Interviewer: A tyrosine on a target loop meets side chains from two helices of the starting binder. The target is the gamma subunit of a bacterial 2-oxoacid:ferredoxin oxidoreductase, and the design is a 69-residue minibinder.

Target: MIDEVLIAGFGGQGIMLMGKLLAYGAIYEGLEVTFYPSYGPEMRGGTANCTVVVSDRRIGSPVRNHFSHLMAMNQASVDKFSERVKPGGVIAYNQSLVASPPARTDVMRVAIPANRIALELNAPQSANMVAMGGLAHVLKRVSVPALVKGLMRVLPKNRHDAIALNETAIQRGIEAVKQVLAAEEGV

Starting binder: MTFREELEAYMDATEDEGVKERLDNFLTVVFLHNEGYQIDAAFKQELDKFMAVEKDDPEIVRIHNKFYN

Structure prediction before any mutation:
């Protein structure tokens, strides 16, 4: 298998943290992984993004312009990147910041109310972790324990008091996607 | 010191929060390459992309030139 995951949104939504977390989580699952961040000033076009490639085999080529999965954290990212998802792929999106959902009918579309759930947790800063949980669930490659190990790796030690809250946010994202997928199956 | 260690030392020392963030992101790429996850051609593309952003930071340029001409 090979999963080519684009994570996109505004600067300040924790896009790079989501990508690094997925990458380290994949390592802790014993998978092959590559990481392709965007960098600061050249991202002034309203989007920050990173690509994470996850595979059960060695990754022998640079990342391409088409993806198996998109995690779009805002409307601009849906608009900019939805056409770059491969047929049969997944577009997960932050429903809280997306008024016009992706129009693709040849992909799985997964709405995650990331900001609403983060507010219910009294932790609006954790919306990226809610989204990360939903993404991890549709990918099916990385467990919650692996993501928690990833958080310990990527967060500075003085922010490790936030790990329990971020784990809760990840689990709420998983539950939200399970409910979305169960409702679609019943229709 | 290795390339990674030089970048980490600069990340810890700099007062520029933007530079800290960009270094932290790039250091993940360096880690993955050093651990054998990413092929040399892909790493070179990421290194060139990073250096295009950081070309005006004398310490990053110094570190880069120490290990890559």
């Amino acid at each position: 298998m090979i999963d080519e995951v684009l994570i996109a949104g505004f600067g300040g939504q924790g896009i790079m943290l989501m990508g690094k977390l997925l990458a380290y989580g994949a390592i802790y699952e014993g998978l092959e992984v590559t990481f392709y961040p965007s960098y600061g000033p050249e991202m002034r076009g309203g989007t920050a993004n990173c690509t994470v490639v996850v595979s059960d085999r060695r990754i022998g080529s640079p990342v391409r312009n088409h993806f198996s999965h998109l995690m779009a954290m805002n409307q601009a990212s849906v608009d900019k990147f939805s056409e770059r998802v491969k047929p049969g792929g997944v577009i997960a999106y932050n429903q809280s910041l997306v008024a016009s959902p992706p129009a693709r009918t040849d992909v799985m579309r997964v709405a995650i109310p990331a900001n609403r759930i983060a507010l219910e947790l009294n932790a609006p800063q954790s919306a990226n972790m809610v989204a990360m949980g939903g993404l991890a669930h549709v990918l099916k490659r990385v467990s919650v324990p692996a993501l928690v190990k990833g958080l310990m790796r990527v967060l500075p030690k003085n922010r490790h008091d936030a790990i329990a809250l971020n784990e809760t946010a990840i689990q709420r994202g998983i539950e939200a996607v399970k409910q979305v997928l169960a409702a679609e199956e019943g229709v | 010191m290795t390339f990674r260690e030089e970048l980490e030392a600069y990340m810890d020392a700099t007062e520029d929060e933007g530079v800290k963030e960009r270094l932290d992101n790039f250091l993940t790429v360096v880690f993955l390459h050093n651990e054998g996850y990413q092929i040399d051609a892909a790493f070179k593309q990421e290194l060139d992309k990073f250096m295009a952003v950081e070309k005006d930071d004398p310490e990053i340029v110094r570190i880069h030139n120490k290990f890559y001409n």

What does the site look like?

Designer: That tyrosine is the target's Tyr39. Beside it lie a strand running from Glu32 to Pro37, a helix bearing Lys20 and Tyr24, and a loop from Arg58 to Pro62. The binder covers them with its second and third helices and the loop between. All structures and binding effects here are predictions and may be mistaken.

Interviewer: What does Q38E do to the binder?

Designer: It scores level with the start, which remains the current lead. Glutamine and glutamate are similar in shape, and both rest against the target's Thr34 from this loop position. The added charge seems to matter little.

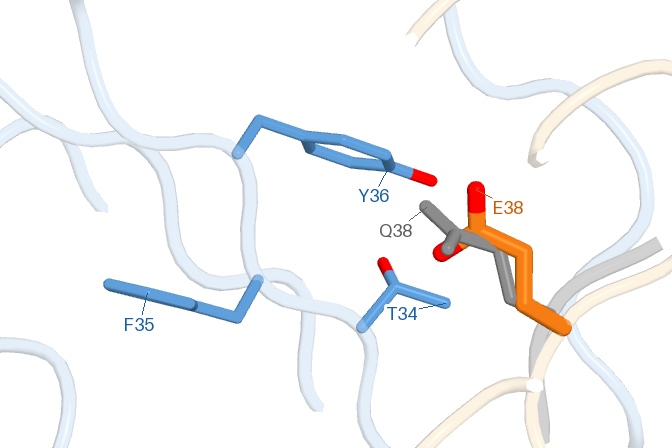
Q38E near target Thr34, Phe35 and Tyr36, with the old side chain gray, the new one orange and target residues blue. Dashes in these pictures mark polar contacts in a single prediction; the discussion ignores those that don't recur across predictions.

Interviewer: And R22I+L32F?

Designer: That variant is a far poorer predicted binder. In the second helix, Arg22 normally lies against target Tyr39, and Leu32 against target Thr34 and Phe35. With both swapped, no reliable binding arrangement emerges, and the pair cannot tell us which is responsible.

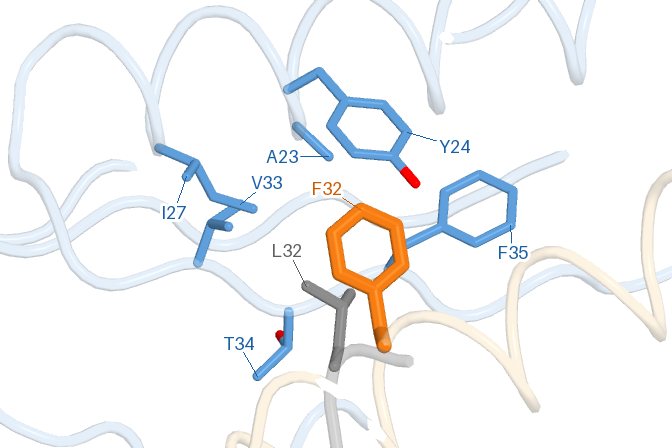
L32F beside target Tyr24, Ile27, Thr34 and Phe35.

Interviewer: How does F26Y+Q38L fare?

Designer: About the same as the start, which stays. Tyrosine at 26, in the second helix, keeps phenylalanine's contact with target Tyr39, while Leu38 touches target Tyr36 as well as Thr34. The binder's Glu46 also gains a hydrogen bond to Tyr39, but these additions bring no net predicted benefit.

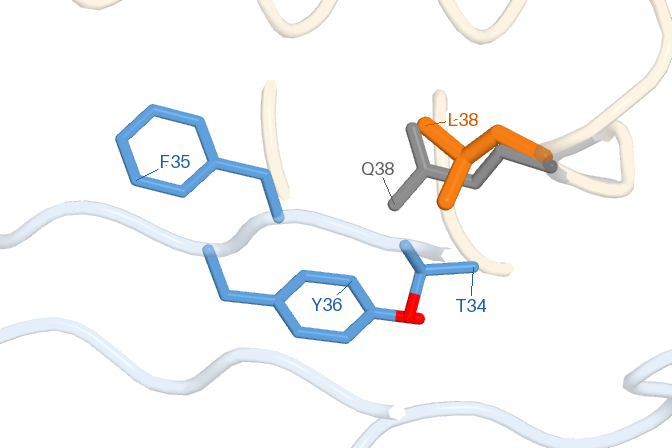
Q38L near target Thr34, Phe35 and Tyr36.

Interviewer: What about F31I+F50L?

Designer: It scores far below the current lead. Phe31 in the second helix meets target Tyr24, and Phe50 in the third meets target Tyr39. Both aromatic pairings are removed, and the binder's placement becomes uncertain. Smaller aliphatic groups may cover those rings less well, though either swap could dominate.

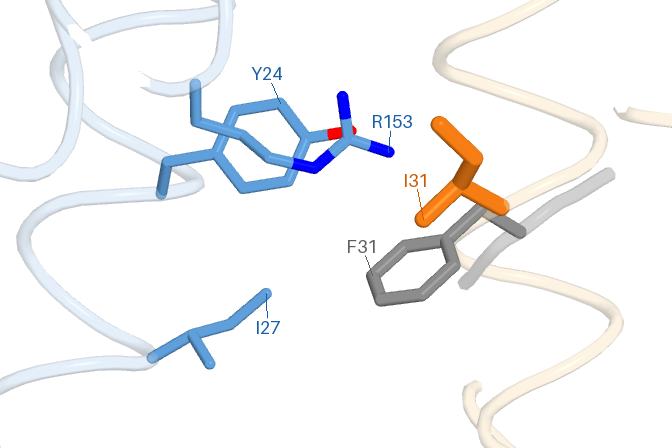
F31I with target Tyr24, Ile27 and Arg153.

Interviewer: What happens with R22I alone?

Designer: It is a much poorer predicted binder. Isoleucine still touches target Tyr39 and adds Met43, but the binder shifts. Despite new contacts, including a salt bridge from its Asp16 to target Arg44, Phe26 leaves target Tyr39, Leu32 leaves target Thr34, and Gly36 loses its backbone hydrogen bond to target Arg58. Arginine's long, flexible chain may suit the original placement better.

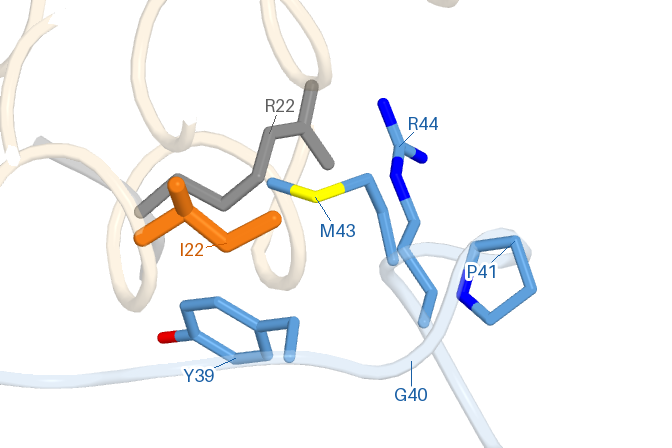
R22I near target Tyr39, Met43 and Arg44.

Interviewer: How about A42I?

Designer: This one scores above the start and becomes the current lead. Alanine, in the third helix, reaches only the target's Pro62. Isoleucine keeps that contact and extends to Tyr36 and Ser61, so the larger hydrophobic group probably fills spare room between the target's strand and loop.

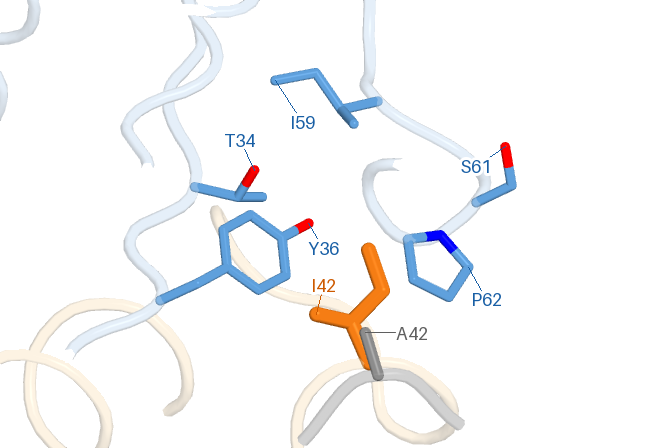
A42I among target Tyr36, Ile59, Ser61 and Pro62.

Interviewer: With Ile42 in place, what does F26I do?

Designer: The variant falls far below the current lead. Where phenylalanine lies against target Tyr39, isoleucine hardly reaches it. The binder's Ile42 also loses target Ser61 and Pro62, and its Gln45 loses Pro62, suggesting that the ring helps seat the neighbouring helix too.

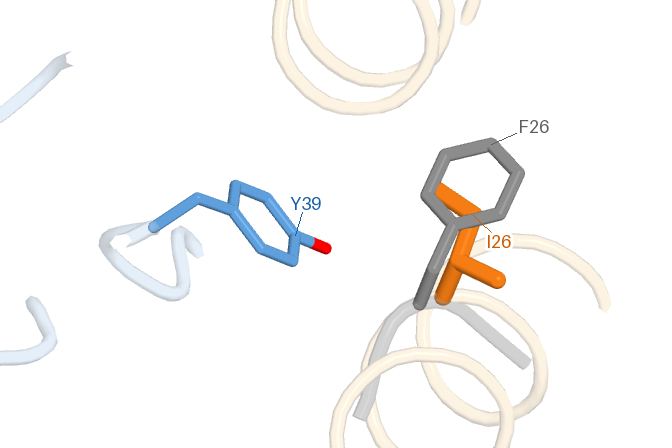
F26I beside target Tyr39.

Interviewer: And F26H+L32I?

Designer: A far poorer predicted binder, with no dependable placement on the target. Histidine offers target Tyr39 a smaller, more polar ring, and isoleucine moves the branch point of the side chain facing target Thr34 and Phe35. Either could disturb the fit.

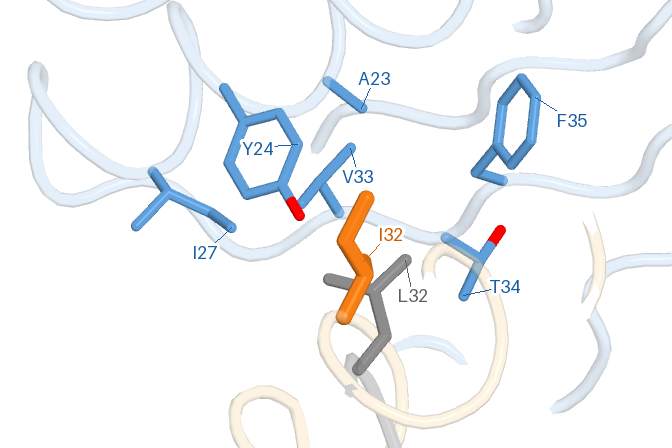
L32I with target Tyr24, Ile27, Thr34 and Phe35.

Interviewer: Where does E46Y land?

Designer: Far below the current lead. Glu46, in the third helix, rests on target Tyr36. Tyrosine keeps that contact, adds target Pro37 and Tyr39, and hydrogen bonds to the Pro37 backbone. But the binder's Asn25, Tyr37 and Gln45 lose target Pro37, Val33 and Pro62, respectively. The local gain may come at the expense of the wider fit.

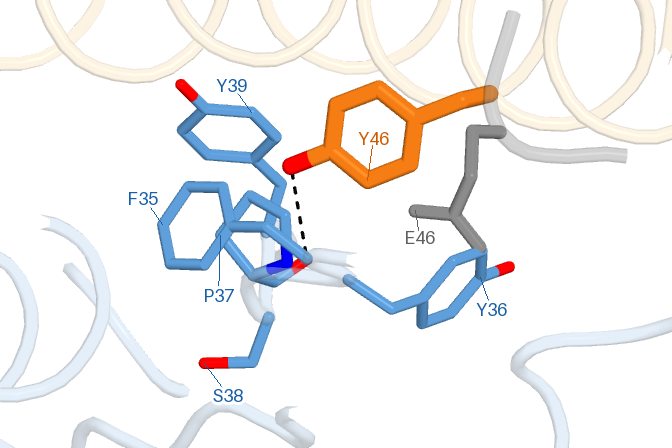
E46Y against target Tyr36, Pro37 and Tyr39.

Interviewer: What comes of Y37F?

Designer: It makes a much poorer predicted binder. Tyr37, in the binder's loop, contacts target Ile27, Glu32 and Val33, and without the hydroxyl it loses Glu32. The binder's Arg22 and Phe26 also leave target Tyr39, its Asn25 leaves target Pro37, and its Arg4 approaches the similarly charged target Arg153. That polar tip may help orient the whole binder.

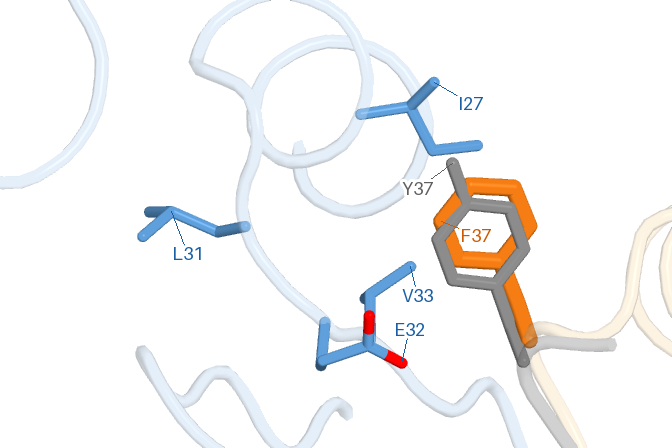
Y37F near target Ile27, Glu32 and Val33.

Interviewer: And G36E+I39L?

Designer: That pair scores far below the current lead. In the binder's loop, Gly36 hydrogen bonds through its backbone to target Arg58, and Ile39 sits against target Gly60. The variant has no convincing bound arrangement. Glycine permits backbone shapes that glutamate disfavors, which might matter, but the swaps are not separated.

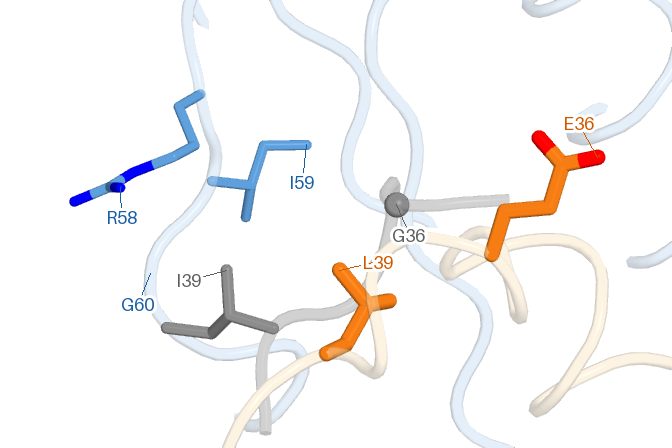
G36E+I39L by target Arg58, Ile59 and Gly60.

Interviewer: What does F26Y do on its own?

Designer: It is a poorer predicted binder than the current lead. Either ring lies against target Tyr39, so the contacts don't explain the drop. The earlier neutral result included Q38L and lacked Ile42, so it need not carry over.

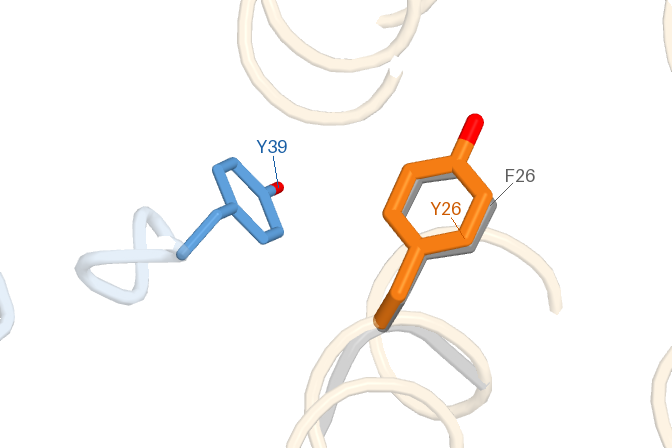
F26Y beside target Tyr39.

Interviewer: How does V53A compare?

Designer: It scores about even, and the current lead stays. Valine in the third helix touches target Tyr39 and Gly40, while alanine keeps only Tyr39. The binder's Arg22 leaves that tyrosine as its Glu46 gains packing and a hydrogen bond there, perhaps balancing the losses.

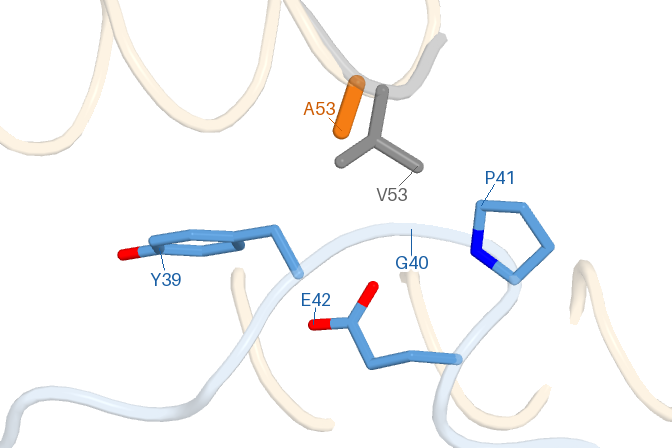
V53A near target Tyr39, Gly40 and Pro41.

Interviewer: What about E46I?

Designer: It scores far below the current lead. Isoleucine still meets target Tyr36, but although some new contacts form, the binder's Ile42 loses that ring, Arg22 loses target Tyr39 and Asn25 loses target Pro37. As with tyrosine here, the neighbours rearrange, so glutamate's flexibility or charge may suit the position.

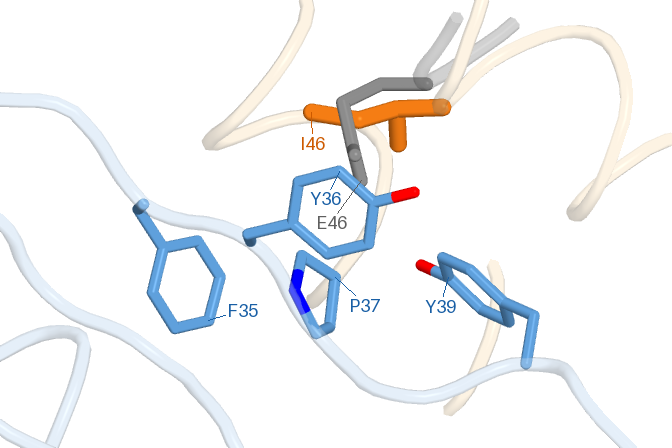
E46I with target Tyr36, Pro37 and Tyr39.

Interviewer: And N25V+K49L?

Designer: The result is a poorer predicted binder. Asn25, in the second helix, touches target Met16 and Pro37 and hydrogen bonds to Lys20. Valine adds target Phe35 and Tyr39 but cannot make that bond. Lys49, in the third helix, lies against target Tyr39 and hydrogen bonds to the Pro37 backbone, whereas leucine makes no lasting contact. Losing either polar link could contribute.

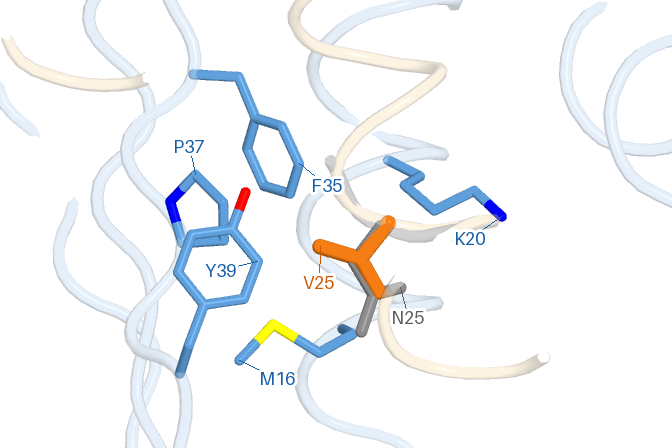
N25V among target Met16, Lys20, Phe35, Pro37 and Tyr39.

Interviewer: What does Q38L do by itself?

Designer: It ties, roughly, and is not kept. In the current lead, Gln38 touches target Thr34 and hydrogen bonds to the Phe35 backbone. Leucine retains only the Thr34 contact, so that bond appears dispensable.

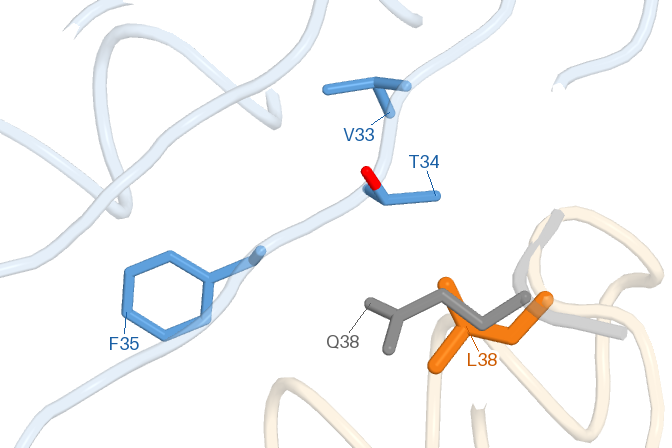
Q38L beside target Val33, Thr34 and Phe35.

Interviewer: And T28F+Q38M?

Designer: This variant is a better predicted binder and becomes the current lead. Thr28, in the second helix, meets target Lys20, Tyr24 and Phe35. Phenylalanine keeps those and adds Ala23, plausibly filling a largely hydrophobic patch. Met38 stays on target Thr34 without glutamine's hydrogen bond. Position 38 is indifferent to the other swaps, which points toward Phe28, but neither change is isolated.

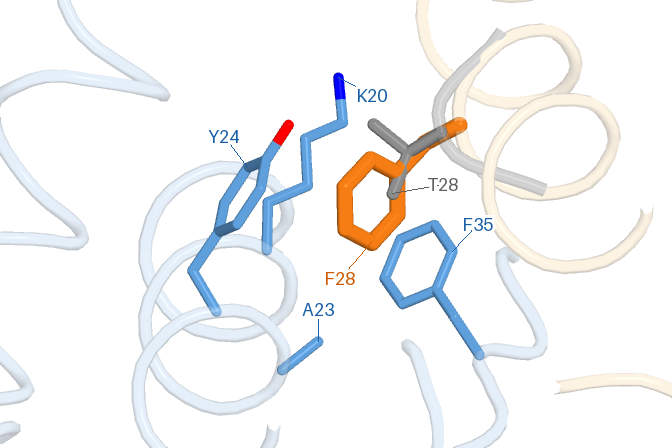
T28F among target Lys20, Ala23, Tyr24 and Phe35.

Interviewer: Which design comes out best overall?

Designer: The one carrying T28F+Q38M+A42I. It is a far better predicted binder than the start, with a confidently modelled interface.

Final binder: MTFREELEAYMDATEDEGVKERLDNFLFVVFLHNEGYMIDAIFKQELDKFMAVEKDDPEIVRIHNKFYN

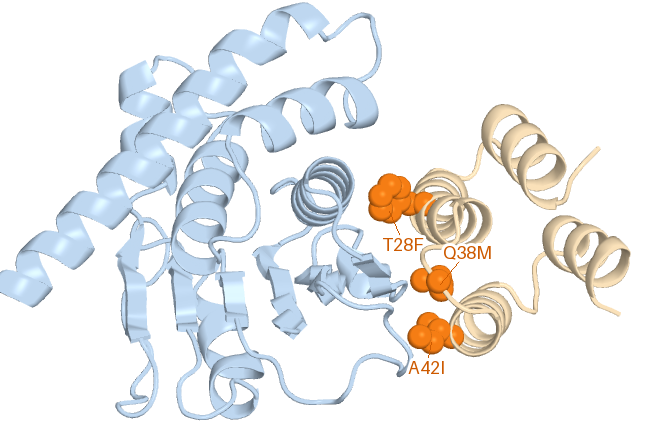
The final complex, with the target pale blue, the binder pale orange and side chains that differ from the start as orange spheres.

Interviewer: So what does this target want from a binder?

Designer: The predictions favor hydrophobic bulk where there is room: isoleucine at binder position 42, between target Tyr36 and Pro62, and probably phenylalanine at 28, by target Tyr24 and Phe35. Around target Tyr39, they favor the binder's long Arg22 and aromatic Phe26. They also favor Tyr37 with its hydroxyl near target Glu32, and Glu46 against target Tyr36.

The binder's Asn25 and Lys49 supply hydrogen bonds, Phe31, Leu32, Ile39 and Phe50 supply packing, and Gly36 offers its backbone to target Arg58. These look worth keeping, though the evidence comes only from paired swaps. Position 38 accepts varied side chains, and 53 tolerates alanine.

The predictions argue against isoleucine or tyrosine at 26 or 46, isoleucine at 22 and phenylalanine at 37. Above all, avoid extra local contact that costs the binder its fit elsewhere on the site.